Researcher: How does a nanobody grip a surface where greasy side chains lie among acidic ones, which are costly to bury without polar partners? The target is a glutaredoxin family protein from Mycobacteriales.

Target: MPEITVYGRPGCGQCLATTQHLTRRGVPHAYVDVSADPAGVEVVTSLGYQALPVVVAGDVHWSGYRHTRLQRLAEIHATCPDLAVLEPAAIDYLAGDPDA

Starting nanobody: QVQLVESGGGSVQAGGSLRLSCAASGNTFHIKTMGWFRQGPGKEREGVASIRRSYGTTYYTDSVKGRFTISQDNAKNTIYLQMNSLKPEDTAMYFCAGGPLARPRPLTTSHVLYWGRGTQVTVSS

Here is the predicted structure of the unmutated complex.
């Protein structure tokens, strides 16, 4: 299973932008269509989100298209594919969202 | 309709051992980490140990390191908790938990997606 999951729905432009960004960077990810997978809705709502896309990468998660965070995720994944064991500095780098 | 079913709880004397099991059924795709929490009398539920399903990476709270071992059998969708050198302070209801995050650090109840009903562990002095 890929370490990164994108939760989205049909007709969602930010969902497409998110998956296209990861694909261009060569970052393996799973895509879950929440309209076809009720458990996907449970994940998104349990994390406190009401909007898509939602990206889950290890213990870090966010909603929306976040260009800089996706760039940082690709950098981190290239050097540490097991996102569960990221150093605290890498977690801070990934979660520090200048797009906000 | 994911279900987590614990077994293996019971009563033992201090210094004894118990082995807990938790079997997961249903669509487990969204469960990236499984683990154990416990809740003692009058206390909040606290994380004990967790295991990342893909890489097998484990985490233990400090009070159980060296005494407890979490393991998994992915063919059976089951995790285990081997509890050795049990102390009276380990007395608690032990809950299996599963969630969508890779939780390599302090276990919290936030973002646990599925809970088991719990199994009691009682350690007498």
């Amino acid at each position: 299973m890929p370490e990164i999951t994108v939760y989205g729905r049909p007709g969602c432009g930010q969902c497409l932008a998110t998956t296209q960004h990861l694909t261009r960077r060569g970052v393996p990810h799973a895509y879950v269509d929440v309209s076809a997978d009720p458990a996907g809705v449970e994940v998104v709502t349990s994390l406190g989100y009401q909007a898509l896309p939602v990206v889950v990468a290890g213990d870090v998660h966010w909603s929306g298209y976040r260009h800089t965070r996706l760039q940082r995720l690709a950098e981190i994944h290239a050097t540490c594919p097991d996102l569960a064991v990221l150093e605290p500095a890498a977690i801070d780098y990934l979660a520090g969202d200048p797009d906000a | 309709q994911v279900q987590l079913v614990e077994s293996g709880g019971g009563s033992v004397q201090a210094g004894g051992s118990l082995r807990l099991s938790c079997a997961a059924s249903g669509n487990t795709f969204h469960i990236k980490t499984m683990g154990w929490f416990r809740q003692g009398p009058g206390k909040e539920r606290e994380g004990v140990a967790s295991i990342r399903r893909s890489y097998g990476t484990t985490y233990y709270t400090d009070s159980v390191k060296g005494r407890f071992t979490i393991s998994q059998d992915n063919a059976k969708n089951t995790i285990y908790l081997q509890m050795n050198s049990l102390k009276p302070e380990d007395t608690a209801m032990y809950f299996c938990a599963g969630g969508p995050l890779a939780r390599p650090r302090p276990l919290t109840t936030s973002h646990v997606l599925y809970w088991g009903r719990g199994t009691q562990v009682t350690v007498s002095s």

Modeller: The structures are computed, so read every effect on binding as a prediction rather than a measurement. Numbering is sequential along each chain, not by an antibody scheme. Each candidate carries swaps in the incumbent, the best binder so far.

Researcher: Is L101N, in CDR3, harmful or helpful?

Modeller: Very harmful, by prediction. The leucine rests against target L47 and H61, and asparagine yields no reliable pose. A polar amide probably suits that greasy patch poorly.

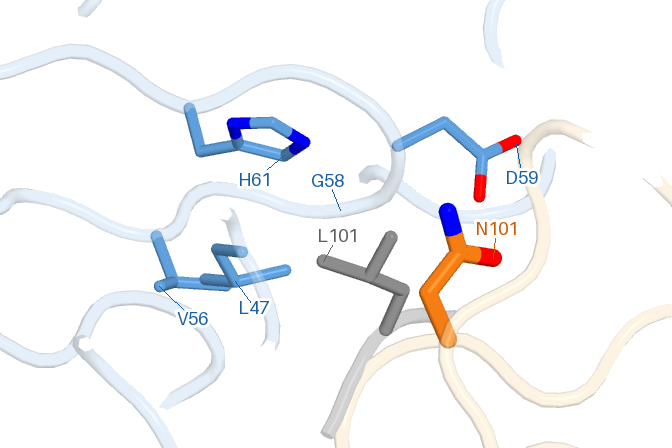
L101N near target L47 and H61, with the old side chain gray, the new one orange and target residues blue. Throughout, dashed lines are the polar contacts of just the one model drawn; the description keeps to bonds found in a majority of the models.

Researcher: Verdict on H30I in CDR1 with R52F in CDR2?

Modeller: Predicted to be severely detrimental, with no dependable pose. The pair removes H30's hydrogen bonds to target Y7 and D37 and R52's salt bridge to target E3. Either loss could be responsible.

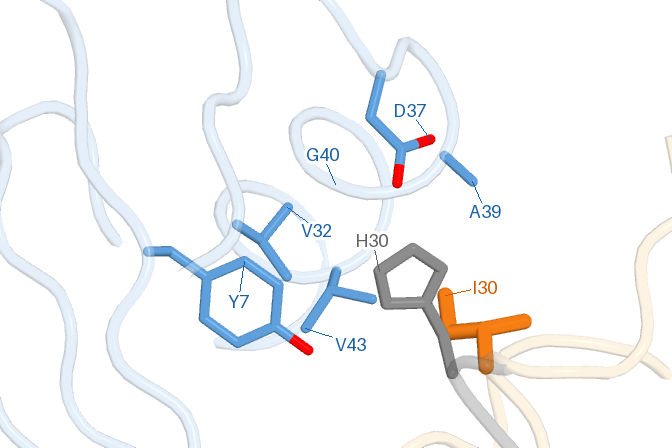
H30I, overlaid on the earlier pose, near target Y7 and D37.

Researcher: Would L113N, in CDR3, be worth keeping?

Modeller: No, predicted binding declines. Asparagine gains a hydrogen bond to target S46 but gives up leucine's packing against target E42 and V43, and binder Y114 loses its bond to E42. The gain seemingly cannot cover those losses.

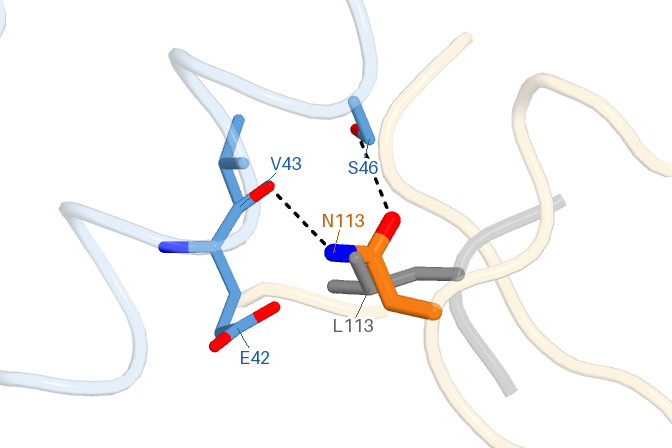
L113N beside target E42, V43 and S46.

Researcher: Does T57I, in CDR2, make the association less stable?

Modeller: Yes, in the model. Threonine hydrogen-bonds to target D82 and leans on V85. Isoleucine, lacking the hydroxyl, only grazes both.

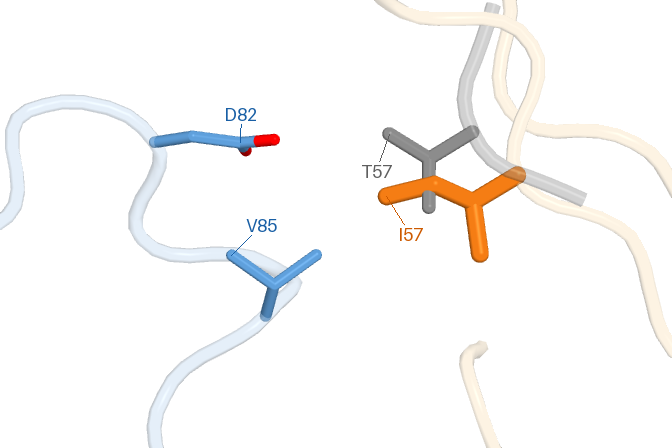
T57I beside target D82 and V85.

Researcher: Do L101I and Y114F, both in CDR3, weaken binding?

Modeller: Yes, they are predicted to. Isoleucine reshapes the side chain facing target L47 and H61, while phenylalanine lacks the hydroxyl for tyrosine's bond to target E42. The pose is uncertain, and neither swap is isolated.

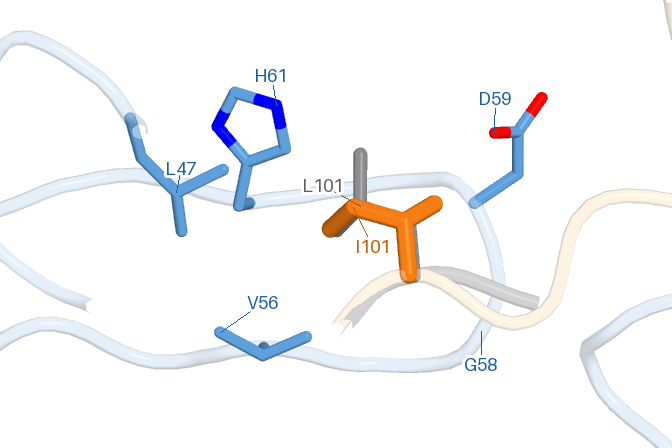
L101I near target L47 and H61.

Researcher: Does N27H, in CDR1, leave binding better or worse than the incumbent's?

Modeller: Neither; predicted binding is about equal. Asparagine skims target D37, whereas histidine packs and hydrogen-bonds there. The added contact brings no evident advantage, so N27 stays.

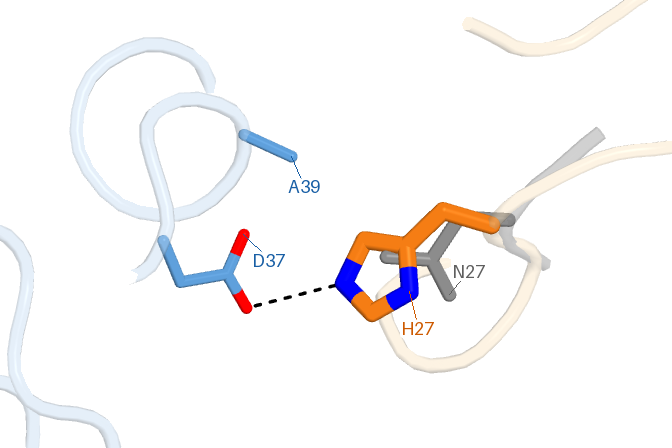
N27H beside target D37 and A39.

Researcher: Is K32T in CDR1, together with L101I, harmful or helpful?

Modeller: Harmful, the prediction says. Lysine only brushes target T5, while leucine meets target L47 and H61. Without a trustworthy new pose, I cannot divide the blame.

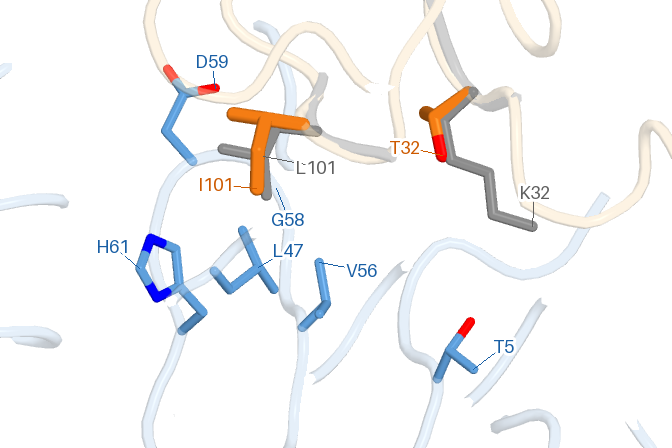
K32T and L101I with target T5, L47 and H61.

Researcher: Verdict on N27D with F29L, both in CDR1?

Modeller: Strongly detrimental in the model, with no settled pose. Aspartate may repel nearby target D37, and leucine may not replace the aromatic ring's packing against target M1 and V32.

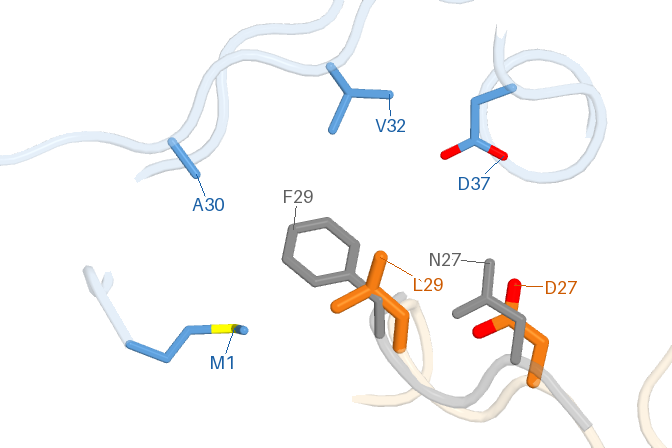
N27D and F29L with target M1, V32 and D37.

Researcher: Would L101F be worth adopting?

Modeller: No, predicted binding falls sharply, and no convincing pose emerges. Phenylalanine is hydrophobic too, so the patch at target L47 and H61 probably selects for size and shape as well.

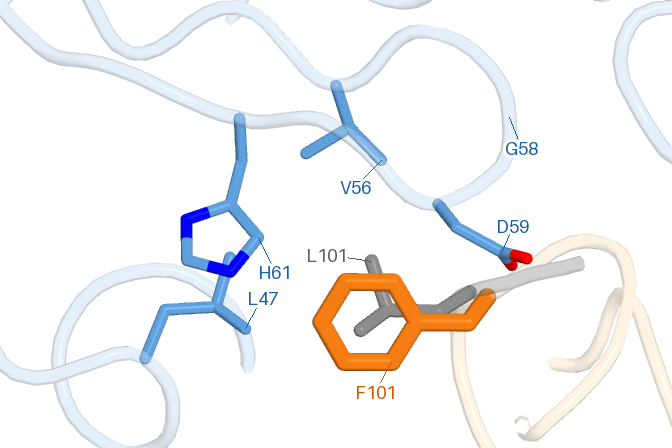
L101F near target L47, V56 and H61.

Researcher: Does Y114K destabilize the association?

Modeller: No, computed stability is about the same, and the incumbent stays. Tyrosine's hydrogen bond to target E42 goes, and lysine hardly reaches that acid. New bonds from the CDR3 backbone to target D59 may compensate.

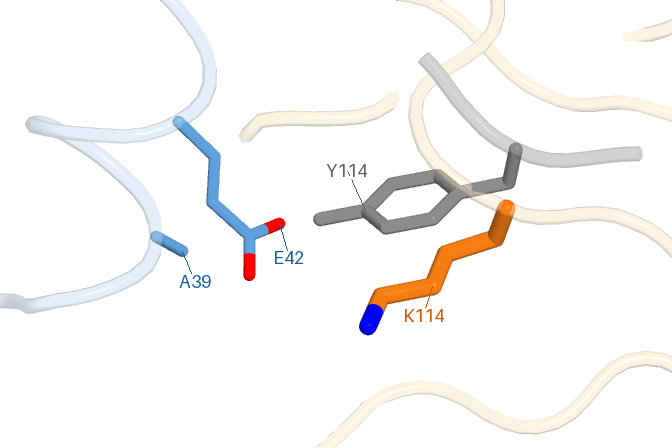
Y114K beside target A39 and E42.

Researcher: Does K32R weaken binding?

Modeller: No, it strengthens predicted binding, and this candidate becomes the incumbent. Where lysine brushes target T5, arginine hydrogen-bonds to it and packs against M1, plausibly thanks to its longer reach and broad guanidinium group. Binder R105 also gains a salt bridge to target D59.

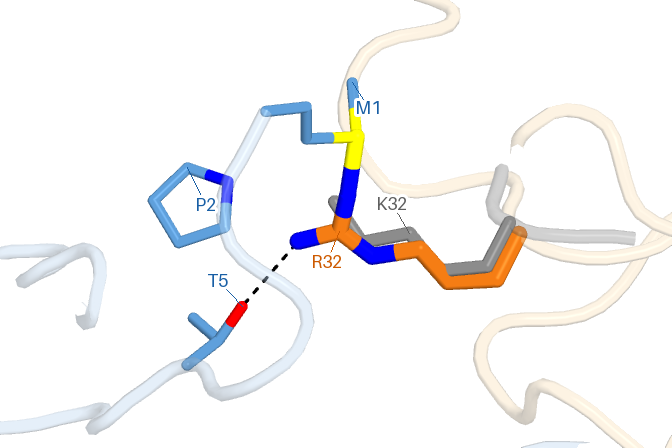
K32R beside target M1, P2 and T5.

Researcher: Tell me whether S54I in CDR2, with L113T, leaves binding better or worse.

Modeller: Better, by prediction, and both carry forward. Threonine keeps leucine's packing against target E42 and V43 and adds a hydrogen bond to S46, a combination asparagine misses. Serine 54 grazes target M1 and E3, while isoleucine finds no steady partner here. The contacts point toward threonine, but neither swap is tested alone.

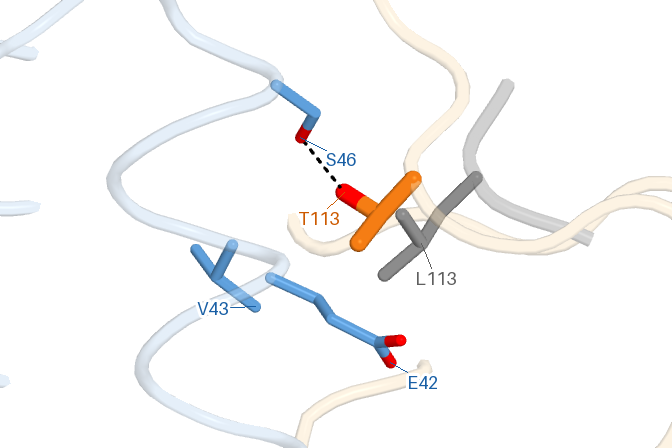
L113T beside target E42, V43 and S46.

Researcher: Is G99T, in CDR3, harmful or helpful?

Modeller: Harmful, in the model. Neither residue holds a target contact, but the neighbours shift: binder L101 replaces P100 against target L47. Losing glycine's flexibility may reshape the loop, though the contacts don't explain the penalty.

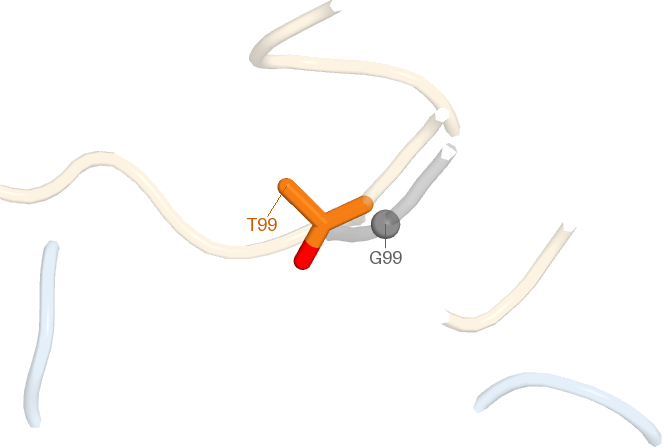
G99T, with no target residue close enough to draw.

Researcher: Verdict on Y55S, in CDR2?

Modeller: Predicted to be detrimental. Tyrosine only skims target E3 in this incumbent, and serine has no lasting contact. So small a difference leaves the decline largely unexplained.

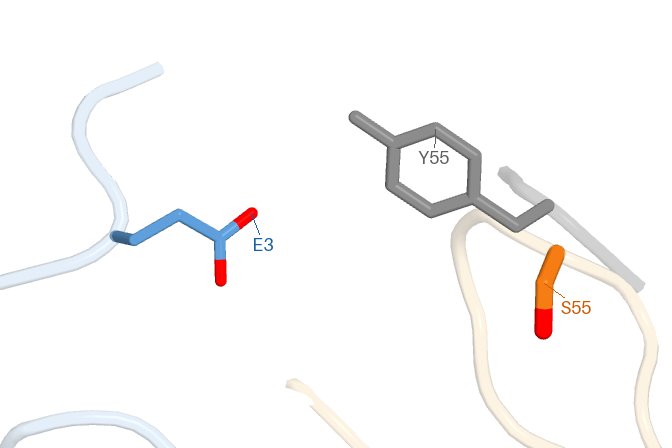
Y55S near target E3.

Researcher: Would L101I with Y114R be worth keeping?

Modeller: No, computed binding drops steeply. Isoleucine touches target L47 and D59, where leucine touches D59 and H61. Arginine forms a salt bridge with target E42 but forfeits tyrosine's packing there and at A39, plus its bond to the A39 backbone. Every candidate containing L101I fares worse, which casts suspicion on it without isolating it.

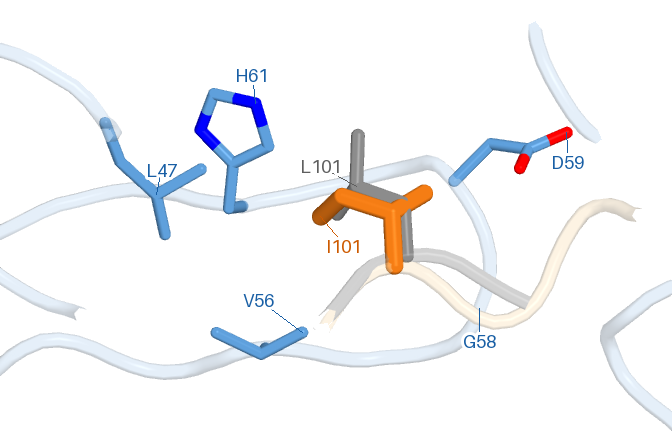
L101I near target L47, D59 and H61.

Researcher: Does G99T with Y114F make the association less stable?

Modeller: No, the modelled complex becomes more stable, and both join the incumbent. Phenylalanine loses the bond to target A39's backbone but extends the ring's packing from A39 and E42 to V43. T99 still has no steady contact. Since G99T alone hurts the same incumbent, Y114F appears to supply the gain, though it may depend on T99.

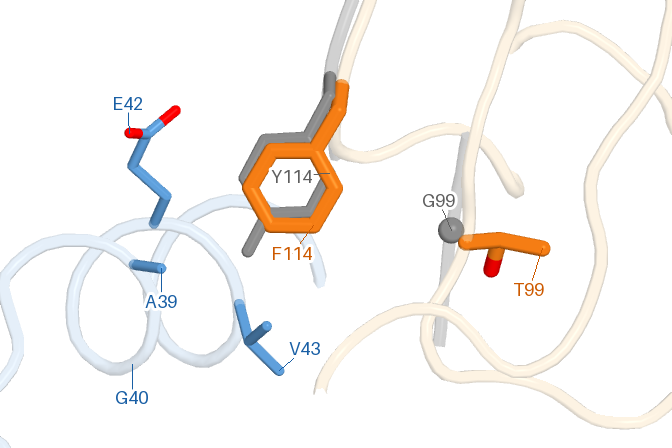
Y114F and G99T with target A39, E42 and V43.

Researcher: Does R32G weaken binding?

Modeller: Yes, greatly, by prediction. Arginine packs against target M1 and E3 and hydrogen-bonds to T5 and the P2 backbone. Glycine keeps none of this, and binder H30 also loses its packing against target Y7, suggesting that arginine anchors CDR1.

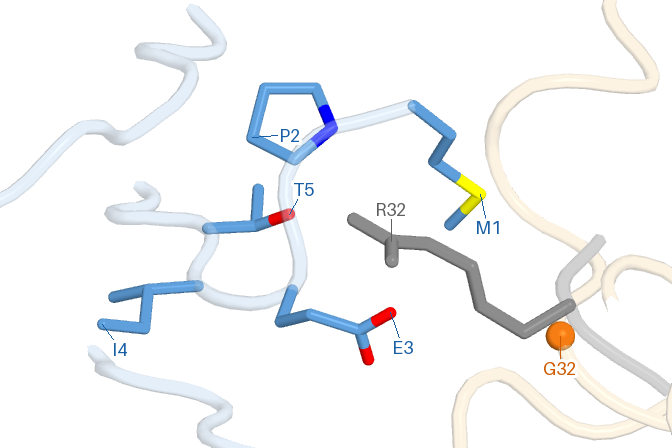
R32G beside target M1, P2, E3 and T5.

Researcher: Is binding better or worse with R32Y plus P100R in CDR3?

Modeller: Far worse in the model, with no credible pose. Tyrosine probably cannot reproduce arginine's bonds to target P2 and T5, and a long, charged residue may fit badly where proline meets target V43. Their shares are unknown.

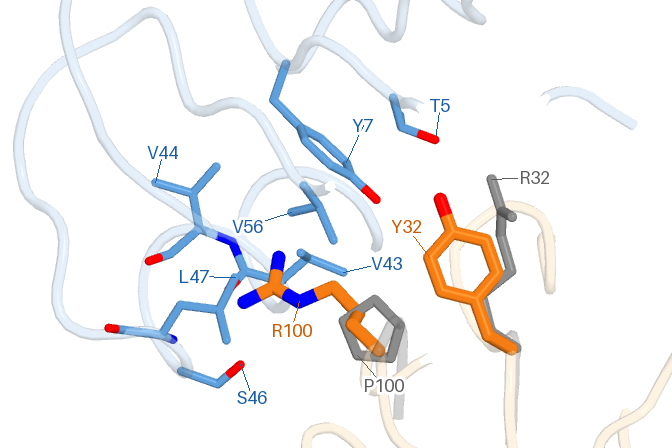
R32Y and P100R, overlaid on the earlier pose, near target T5, Y7 and V43.

Researcher: Is R32A with T113F harmful or helpful?

Modeller: Predicted to be very harmful, and the pose is unresolved. Alanine removes arginine's network, while phenylalanine drops the hydroxyl that bonds to target S46 and may crowd that helix. Both could contribute.

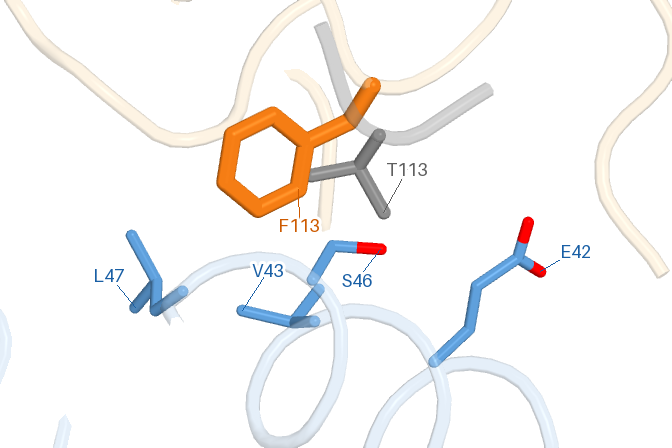
T113F beside target E42, V43, S46 and L47.

Researcher: Which design comes out best overall?

Modeller: The one carrying K32R, S54I, G99T, L113T and Y114F. It has a confidently modelled interface and is predicted to bind far better than the start.

Final nanobody: QVQLVESGGGSVQAGGSLRLSCAASGNTFHIRTMGWFRQGPGKEREGVASIRRIYGTTYYTDSVKGRFTISQDNAKNTIYLQMNSLKPEDTAMYFCAGTPLARPRPLTTSHVTFWGRGTQVTVSS

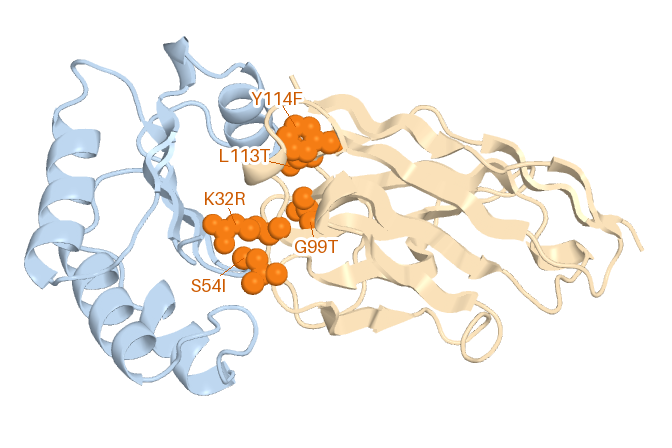
The final complex, with the target pale blue, the binder pale orange and side chains that differ from the start as orange spheres.

Researcher: What does this target want from a binder?

Modeller: In CDR1, the predictions favor arginine at 32, reaching target T5 and the chain's first residues. Nearby, binder H30 hydrogen-bonds to target Y7 and D37, and binder F29 covers target V32, though both are only changed in pairs.

In CDR3, they favor close packing along the target helix spanning A39 to L47: proline at 100, leucine at 101, a small hydroxyl-bearing threonine at 113 and, alongside T99, phenylalanine at 114. The binder's A102 backbone pairs with target G58 and D59, while binder R103 and R105 answer D59's charge. In CDR2, R52 meets target D82, and Y55 and T57 are best retained.

They disfavor shrinking binder residue 32, putting a polar amide or a bulky ring at 101, and giving up packing for a lone hydrogen bond at 113. Acidic as this site is, a new salt bridge does not guarantee better predicted binding.